# Designing a minibinder for an M67 family metallopeptidase

Target, an M67 family metallopeptidase from a Chloroflexota bacterium: MSRIYLSEAQKQRIFHQLEQAYPEEAAGFLLGHMVEGYIAGADVVIDEVVPVDNVSDAGKKRRHFVIKPQDWMRLEDQADASGLRLIGCYHSHPDAPATPSAFDREHSYPDFLYIIVAVKKGRATDMRSYELGREGSHKHIMAVVSDEAWQEIMSWDHVQ

Starting binder, 91 residues: MSVERPDRDKLARAILELATVIAASEYLEKNENPGPVTSGDIVVYFSPEVEEDGDSQILRAYASPEDADEEDRVEIEARFKNNTITVDISD

In silico complex, binder last:
Amino acid sequence: MSRIYLSEAQKQRIFHQLEQAYPEEAAGFLLGHMVEGYIAGADVVIDEVVPVDNVSDAGKKRRHFVIKPQDWMRLEDQADASGLRLIGCYHSHPDAPATPSAFDREHSYPDFLYIIVAVKKGRATDMRSYELGREGSHKHIMAVVSDEAWQEIMSWDHVQ
Amino acid sequence: MSVERPDRDKLARAILELATVIAASEYLEKNENPGPVTSGDIVVYFSPEVEEDGDSQILRAYASPEDADEEDRVEIEARFKNNTITVDISD
């Protein structure tokens, strides 16, 4: 099974953004690459966190995170310029559990990483990851690693 | 700017952390304690039992170079919470 690597520094950047937006939902995108897994399969490495403005085109704040086609295209261009891929997204659940809502599941894409962070009373208290297109499992194994370990992962062979 | 010797120690600990993460992920998938894992010159040995600590589980391990004396062993803690693994290496 694939593992997802997130550095401690990246986790703290995500948490800070989501806490600053509380009590409103906030979100962002994840750019990354794949590496040859140590035992089997390909693992996913998160390279960049790209926060998203939570204001809609009509100037209204979003109640639910939805990926628009133009955002997808812009992020793919940004990822290509960096030699990366658009691998997933994250968003907060203010005062609610870090589990997928019906809306999250109905608007999910296959083969796409979803990180959900519960922000209770302004503090990130729980983080979970999902791939919502996999049969029998909506959860990923995530490793939050030291910045030193993350740098070592960056030396691993990339795969497509 | 740090001294080169400390930088080598950080690399060794990073490699050890990653080897432990990989073995611990197998525990989550199979619900079986992993056997010893070798990565280069380093062998990681795992405790036969997992400890409960609130809403977390802890798998203890230790590591040493394959041909080193016991005094070079490093103690390791792999913690699991909600399918998330973190590793702490003692010194």
């Amino acid at each position: 099974m694939s593992r997802i690597y997130l550095s401690e520094a990246q986790k703290q950047r995500i948490f800070h953004q989501l806490e600053q937006a509380y009590p409103e939902e906030a979100a962002g995108f994840l750019l990354g690459h794949m590496v040859e897994g140590y035992i089997a399969g390909a693992d996913v490495v998160i390279d960049e966190v790209v926060p998203v403005d939570n204001v809609s085109d009509a100037g209204k704040k979003r109640r639910h995170f939805v990926i628009k086609p133009q955002d997808w295209m812009r992020l793919e261009d940004q990822a290509d310029a960096s030699g990366l891929r658009l691998i997933g997204c994250y968003h907060s659940h203010p005062d609610a559990p870090a589990t997928p809502s019906a809306f999250d599941r109905e608007h999910s894409y296959p083969d796409f990483l979803y990180i959900i962070v519960a922000v209770k009373k302004g503090r990130a208290t729980d983080m979970r990851s999902y791939e919502l297109g996999r049969e029998g499992s909506h959860k990923h194994i995530m490793a939050v690693v030291s910045d030193e370990a993350w740098q070592e992962i960056m030396s691993w062979d990339h795969v497509q | 700017m740090s001294v080169e010797r400390p930088d080598r120690d950080k690399l060794a600990r990073a490699i050890l952390e990653l080897a432990t993460v990989i073995a611990a992920s197998e525990y989550l998938e199979k619900n079986e304690n992993p056997g010893p894992v070798t990565s280069g010159d380093i062998v990681v040995y795992f405790s036969p039992e997992v400890e409960e600590d609130g809403d977390s589980q802890i798998l203890r391990a230790y590591a040493s170079p394959e041909d080193a004396d016991e005094e070079d062993r490093v103690e390791i803690e792999a913690r699991f919470k909600n399918n998330t693994i973190t590793v702490d290496i003692s010194d």

The binder's first helix lies across a target helix bearing Glu148, Ala149, Glu152 and Ile153, and reaches target Arg3, Tyr38 and Ile39. Binder Ile85, on the sixth strand, pairs through its backbone with the target strand running from Ile141 to Val145. The preceding binder loop sits near target Asp126 and Arg128.

All structures and binding effects here are computed predictions, not measurements. Each trial mutates the template, meaning the best binder so far, and is compared with it. Mutated residues always belong to the binder.

## The strand edge and its surroundings

Trial 1. Are valine 37 to serine, asparagine 83 to aspartate and threonine 84 to serine likely to make the binder stickier toward the target?

Result: No, likely far less sticky. No reliable bound structure emerges. In the template, Asn83 shares a backbone hydrogen bond with target Met142, while Val37 and Thr84 only graze the target. The loss cannot be assigned to any one mutation.

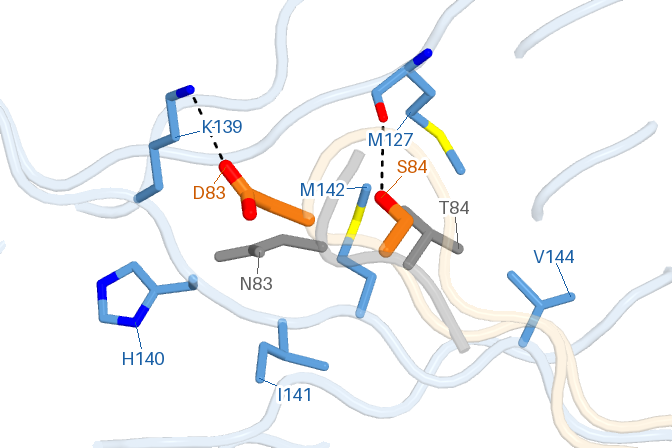
Asparagine 83 to aspartate and threonine 84 to serine near target Met127 and Lys139 to Met142, with old side chains gray, new ones orange and target residues blue. In every panel, a dashed line is a polar contact in that particular model; a bond that most other predictions lack is treated as absent in the text.

Trial 2. Do serine 39 to leucine, glutamate 52 to alanine and asparagine 82 to aspartate cost us anything in binding?

Result: No, the design is predicted to gain binding and becomes the template. Loop residue 82 trades a hydrogen bond to target Asp126 and packing against Arg128 for a salt bridge with target Lys139. Strand positions 39 and 52 make no lasting contact before or after. The bridge may help, but the three mutations share the credit.

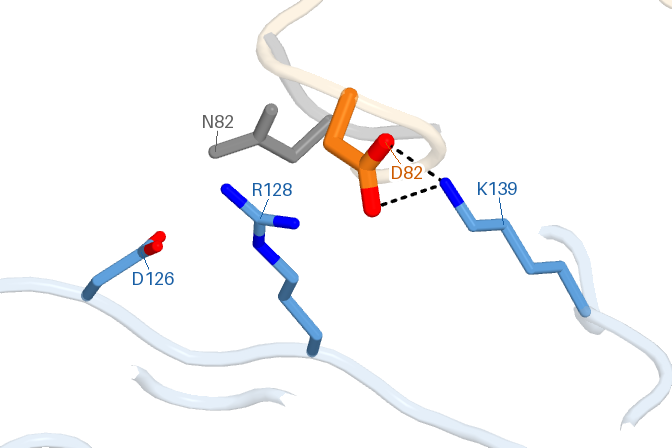
Asparagine 82 to aspartate, with target Asp126, Arg128 and Lys139.

Trial 3. With alanine 14 to leucine and isoleucine 85 to methionine, would you call the binder stronger or weaker?

Result: Much weaker, by prediction. Met85 keeps the strand pairing and the contact with target Ile141. In the helix, Ala14 rests on target Glu148 and Ala149, whereas Leu14 meets Ala149 and Glu152. Binder Leu18 also loses target Trp156. A bulky residue 14 may crowd the two helices, though methionine could contribute too.

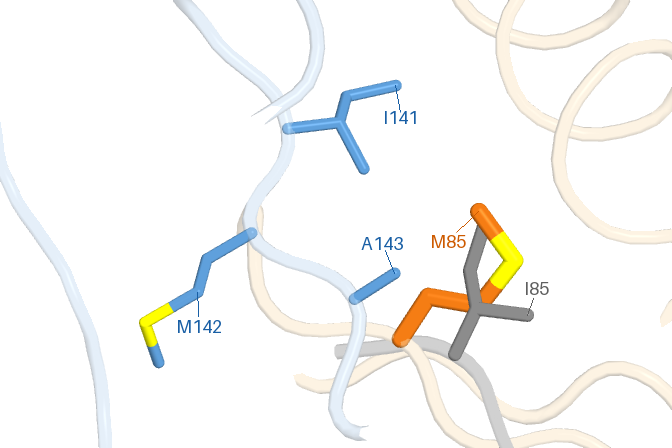
Isoleucine 85 to methionine, with target Ile141, Met142 and Ala143.

Trial 4. Are phenylalanine 80 to methionine and asparagine 83 to aspartate likely to make the binder stickier?

Result: No, likely less sticky. Asp83 gains a salt bridge with target Lys139 but gives up asparagine's hydrogen bond to the backbone of target His140. Binder Asp82 now sits near target Asp126, so the loop may be too acidic. Strand residue 80 has no stable target contact in either form, but could affect the fold.

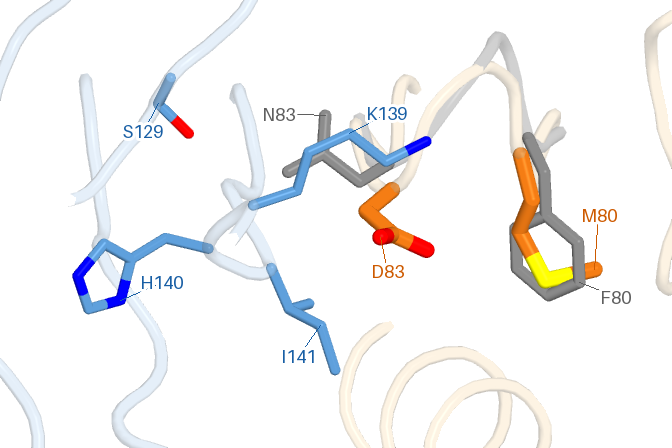
Asparagine 83 to aspartate and phenylalanine 80 to methionine, with target Ser129, Lys139, His140 and Ile141.

## Along the binder's first helix

Trial 5. Does glutamate 26 to alanine cost us anything in binding?

Result: Yes, a great deal of predicted binding is lost. Both side chains merely brush target Ile39. Elsewhere, binder Asp82 approaches the like charge of target Asp126, and binder Asn83 loses its bond to target His140. The local contacts do not explain so large an effect.

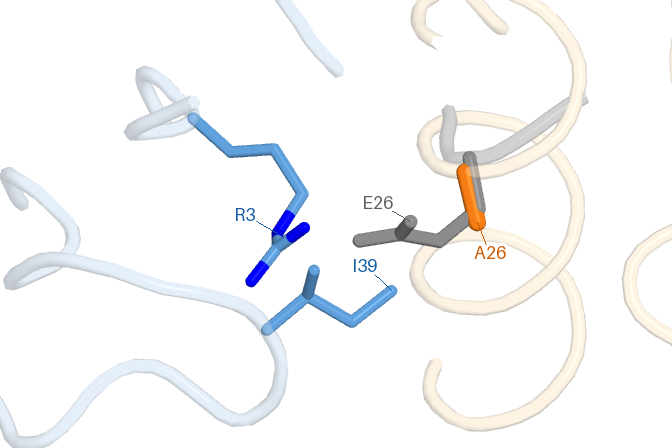
Glutamate 26 to alanine, with target Arg3 and Ile39.

Trial 6. If leucine 11 to phenylalanine, glutamate 17 to alanine and alanine 19 to leucine were made, would the binder be stronger or weaker?

Result: Predicted to be far weaker, with no dependable bound arrangement. Leu11 and Ala19 hardly reach the target, but Glu17 hydrogen-bonds to both the side chain and backbone of target Ser146. Alanine cannot do this, making it a plausible culprit among the three.

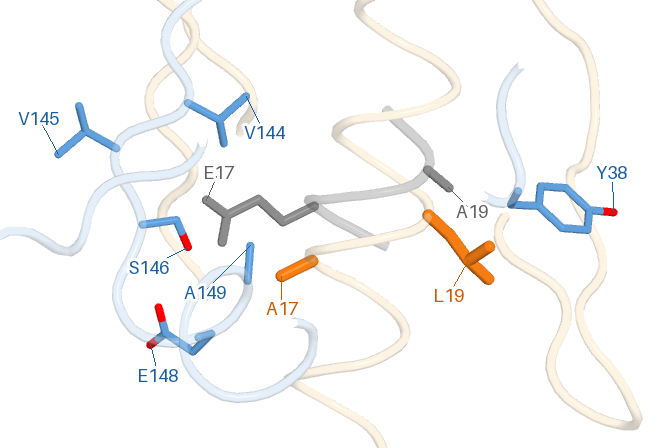
Glutamate 17 to alanine and alanine 19 to leucine, with target Tyr38, Val145, Ser146 and Ala149.

Trial 7. Is leucine 11 to arginine likely to make the binder stickier?

Result: Yes, likely stickier, and this becomes the template. Leucine only skims target Glu152, while arginine forms a salt bridge with it. Binder Ile15 also settles against Glu152, although binder Asp82 loses its bridge to target Lys139. A long, positive side chain appears to suit this acidic face of the target helix.

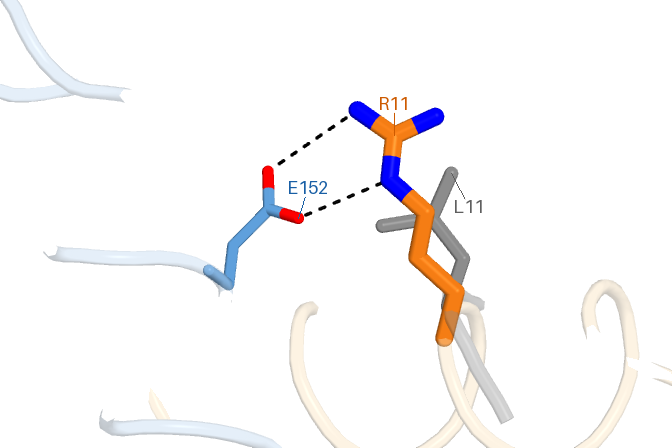
Leucine 11 to arginine, with target Glu152.

Trial 8. Does leucine 18 to isoleucine cost us any binding?

Result: Yes, binding is predicted to fall. Leu18 nestles among target Tyr5, Ala149, Glu152, Ile153 and Trp156. Isoleucine keeps these contacts except Tyr5. It is just as hydrophobic but branches closer to the backbone, which suggests that shape matters in this pocket.

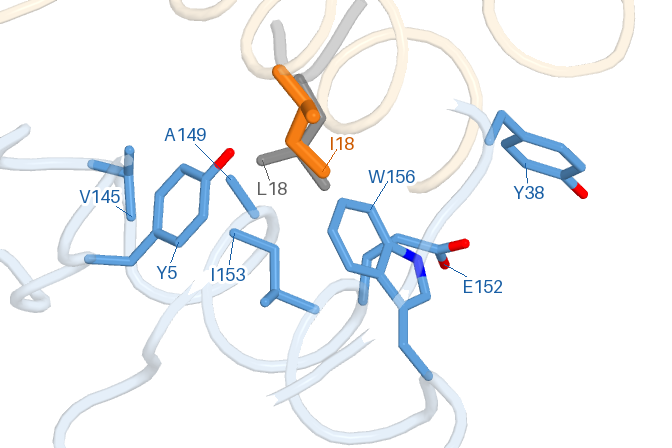
Leucine 18 to isoleucine, with target Tyr5, Ala149, Glu152, Ile153 and Trp156.

Trial 9. Would lysine 10 to tryptophan, arginine 11 to glutamate and glutamate 29 to methionine give a stronger or weaker binder?

Result: Weaker, as modelled. Trp10 packs against and hydrogen-bonds to target Glu148, which lysine scarcely reaches. Met29 keeps target Met1 and adds Ile141. Glu11, however, loses the salt bridge with target Glu152 and finds no other partner. That charge reversal may outweigh the new contacts, though it is not tested alone.

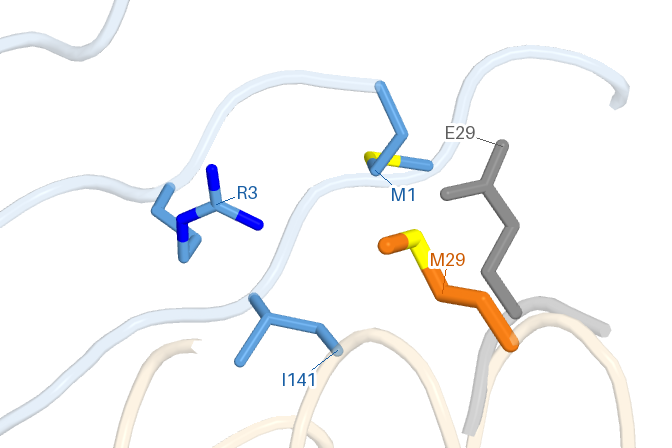
Glutamate 29 to methionine, with target Met1, Arg3 and Ile141.

Trial 10. Are valine 21 to isoleucine and isoleucine 22 to glutamate likely to make the binder stickier?

Result: No, likely less sticky. Ile21 makes firmer contact with target Tyr5 and Ala143. Glu22 forms a salt bridge with target Arg3 but abandons isoleucine's packing on target Tyr38 and Ile39. Binder Arg11 also loses its bridge to target Glu152. A charge pair may be a poor substitute for covering this hydrophobic patch.

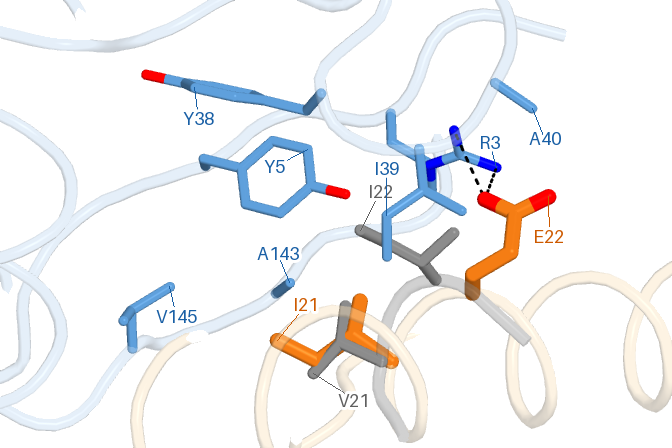
Isoleucine 22 to glutamate and valine 21 to isoleucine, with target Arg3, Tyr5, Tyr38, Ile39 and Ala143.

## Loops, helix and strands around the site

Trial 11. Does aspartate 55 to glutamate cost us anything in binding?

Result: No cost; predicted binding holds about level, and the template stays. Neither side chain engages the target consistently from this loop, and the charge is unchanged, so a small change in length probably matters little.

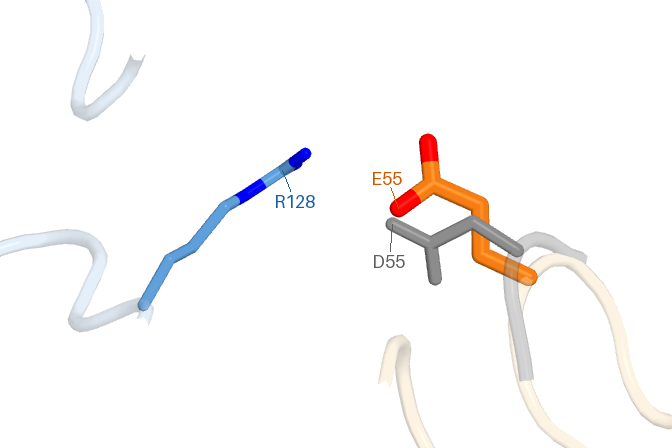
Aspartate 55 to glutamate, with target Arg128.

Trial 12. If glutamate 17 to leucine were made, would you call the binder stronger or weaker?

Result: Far weaker, by prediction. Leucine packs against target Ala149 and Ile153 but cannot make glutamate's hydrogen bonds to target Ser146. The binder shifts, and its Arg11 and Ala14 lose their contacts with the target helix. As trial 6 also suggests, Glu17 seems to hold the helix in register.

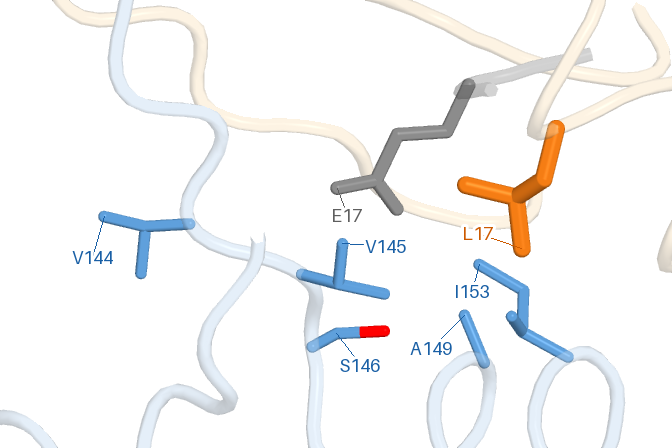
Glutamate 17 to leucine, with target Val145, Ser146, Ala149 and Ile153.

Trial 13. Are aspartate 82 to asparagine and asparagine 83 to glycine likely to make the binder stickier?

Result: Yes, likely stickier, and both mutations enter the template. Restoring Asn82 turns a glancing contact with target Arg128 into packing and recovers the hydrogen bond to target Asp126. Gly83 gives up hydrogen bonds to target Ser129, His140 and Met142, yet binder Phe80 now reaches target Ile141, and binder Leu39 reaches target Ile39. Glycine may relax the loop, but its effect cannot be separated from that of Asn82.

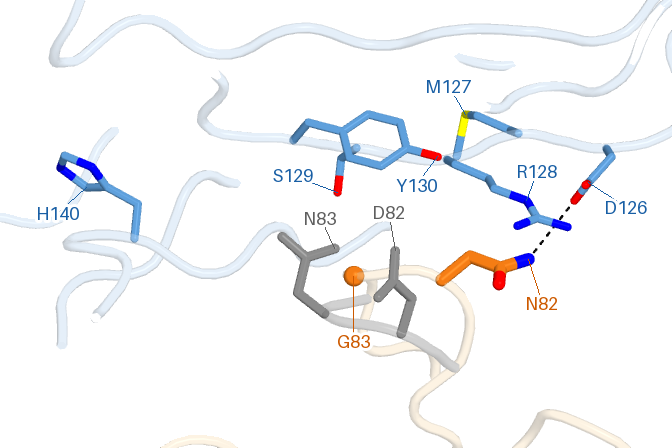
Asparagine 83 to glycine and aspartate 82 to asparagine, with target Asp126, Arg128, Ser129 and His140.

Trial 14. Do leucine 39 to methionine, phenylalanine 80 to tyrosine and threonine 86 to glutamate cost us any binding?

Result: Yes, predicted binding drops. Met39 keeps target Tyr38 but loses target Ile39, while Tyr80 still rests on target Ile141. Threonine 86 only grazes target Val144; glutamate packs against it and bridges to target Lys11, but also approaches target Glu8. Lost packing or charge repulsion could be responsible.

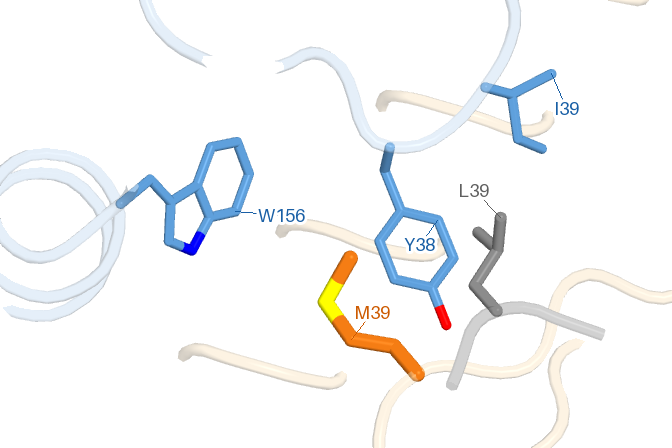
Leucine 39 to methionine, with target Tyr38, Ile39 and Trp156.

Trial 15. Would isoleucine 22 to threonine give a stronger or weaker binder?

Result: Weaker, as computed. Isoleucine lies against target Arg3 and Ile39, whereas threonine contacts target Tyr38 and Ile39. Binder Leu39 also loses target Ile39. Together with trial 10, this suggests that position 22 is better filled by a sizeable nonpolar side chain than a polar one.

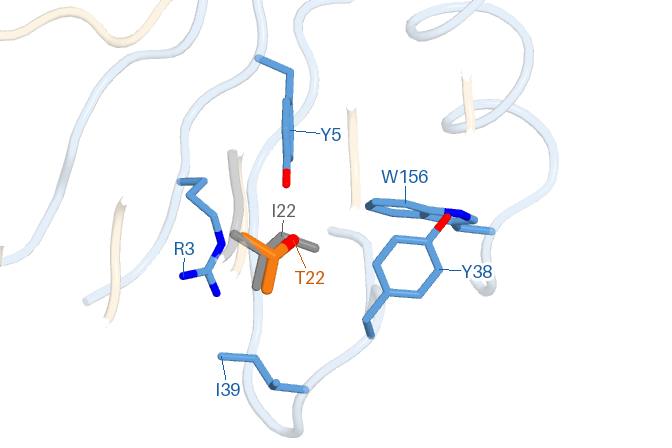
Isoleucine 22 to threonine, with target Arg3, Tyr38 and Ile39.

Trial 16. Is glycine 83 to threonine likely to make the binder stickier?

Result: No, likely far less sticky. Unlike glycine, threonine packs against target Lys139 and Ile141 and hydrogen-bonds to the backbone of target His140 and Met142. But binder Ile22, Leu39 and Phe80 each lose a contact. A branched residue may constrain the loop, gaining local contacts at the expense of the overall fit.

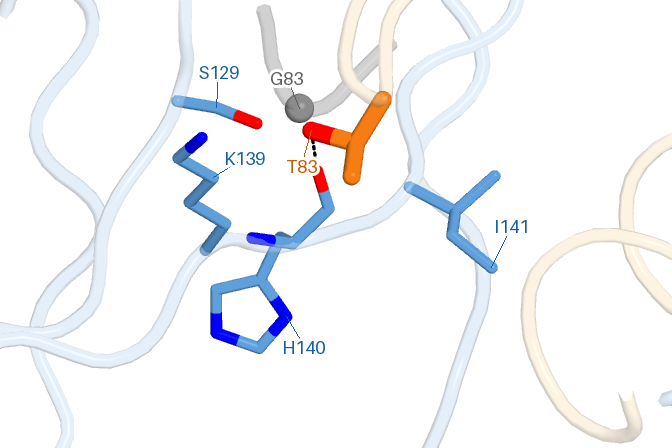
Glycine 83 to threonine, with target Ser129, Lys139, His140 and Ile141.

Trial 17. Do lysine 10 to arginine, glutamate 29 to methionine and threonine 84 to valine cost us anything in binding?

Result: Yes, binding is predicted to decline. Arg10 turns packing on target Glu148 into a salt bridge. Met29 gains target Ile141 but loses a hydrogen bond to the backbone of target Met1. Val84 keeps target Met142 and swaps Val144 for Met127. Binder Ile22 and Leu39 both lose target Ile39, and binder Phe80 loses target Ile141, which may outweigh the gains. No single mutation can be blamed.

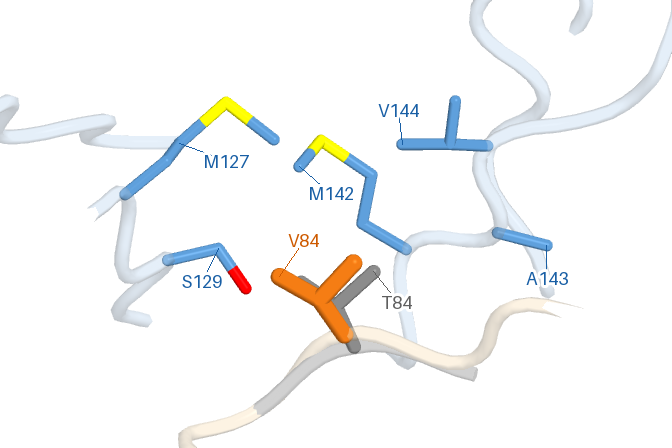
Threonine 84 to valine, with target Met127, Met142 and Val144.

## The whole interface

The best design comes from trial 13. It is predicted to bind far better than the start, with a confidently modelled interface. It carries leucine 11 to arginine, serine 39 to leucine, glutamate 52 to alanine and asparagine 83 to glycine; position 82 is back to its original asparagine.

Final binder: MSVERPDRDKRARAILELATVIAASEYLEKNENPGPVTLGDIVVYFSPEVEADGDSQILRAYASPEDADEEDRVEIEARFKNGTITVDISD

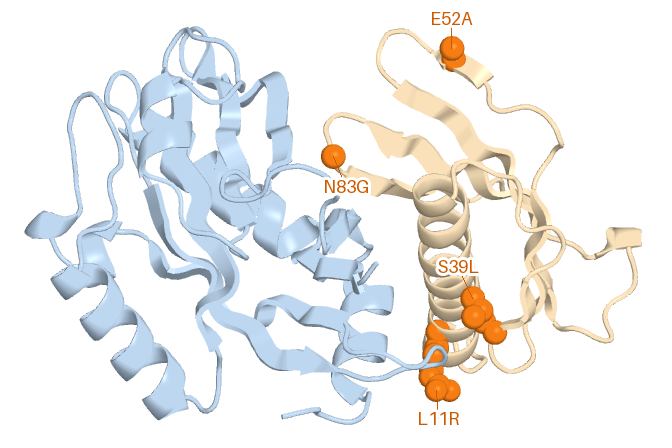
The final complex, with the target pale blue, the binder pale orange and the side chains that differ from the start as orange spheres.

## What this target wants

On the binder's helix, the predictions favor arginine at 11 facing target Glu152, glutamate at 17 bonding to target Ser146, leucine at 18 in the pocket by target Tyr5 and Trp156, and isoleucine at 22 against target Arg3 and Ile39. They also favor keeping Glu26, for unclear reasons, and more tentatively a small residue at 14.

At the strand edge, they favor Asn82 beside target Asp126, followed by a flexible Gly83, with Ile85 pairing with the backbone of target Met142 and Val144. Hydrophobic Leu39 and Phe80 complete the favored design by covering target Tyr38, Ile39 and Ile141.

The predictions argue against a nonpolar residue at 17, isoleucine at 18, a polar residue at 22 and threonine at 83. On evidence from combined mutations only, they also disfavor an acid at 11 or 83. Above all, avoid adding a salt bridge or hydrogen bond at the price of packing elsewhere, since several such designs are predicted to bind more weakly.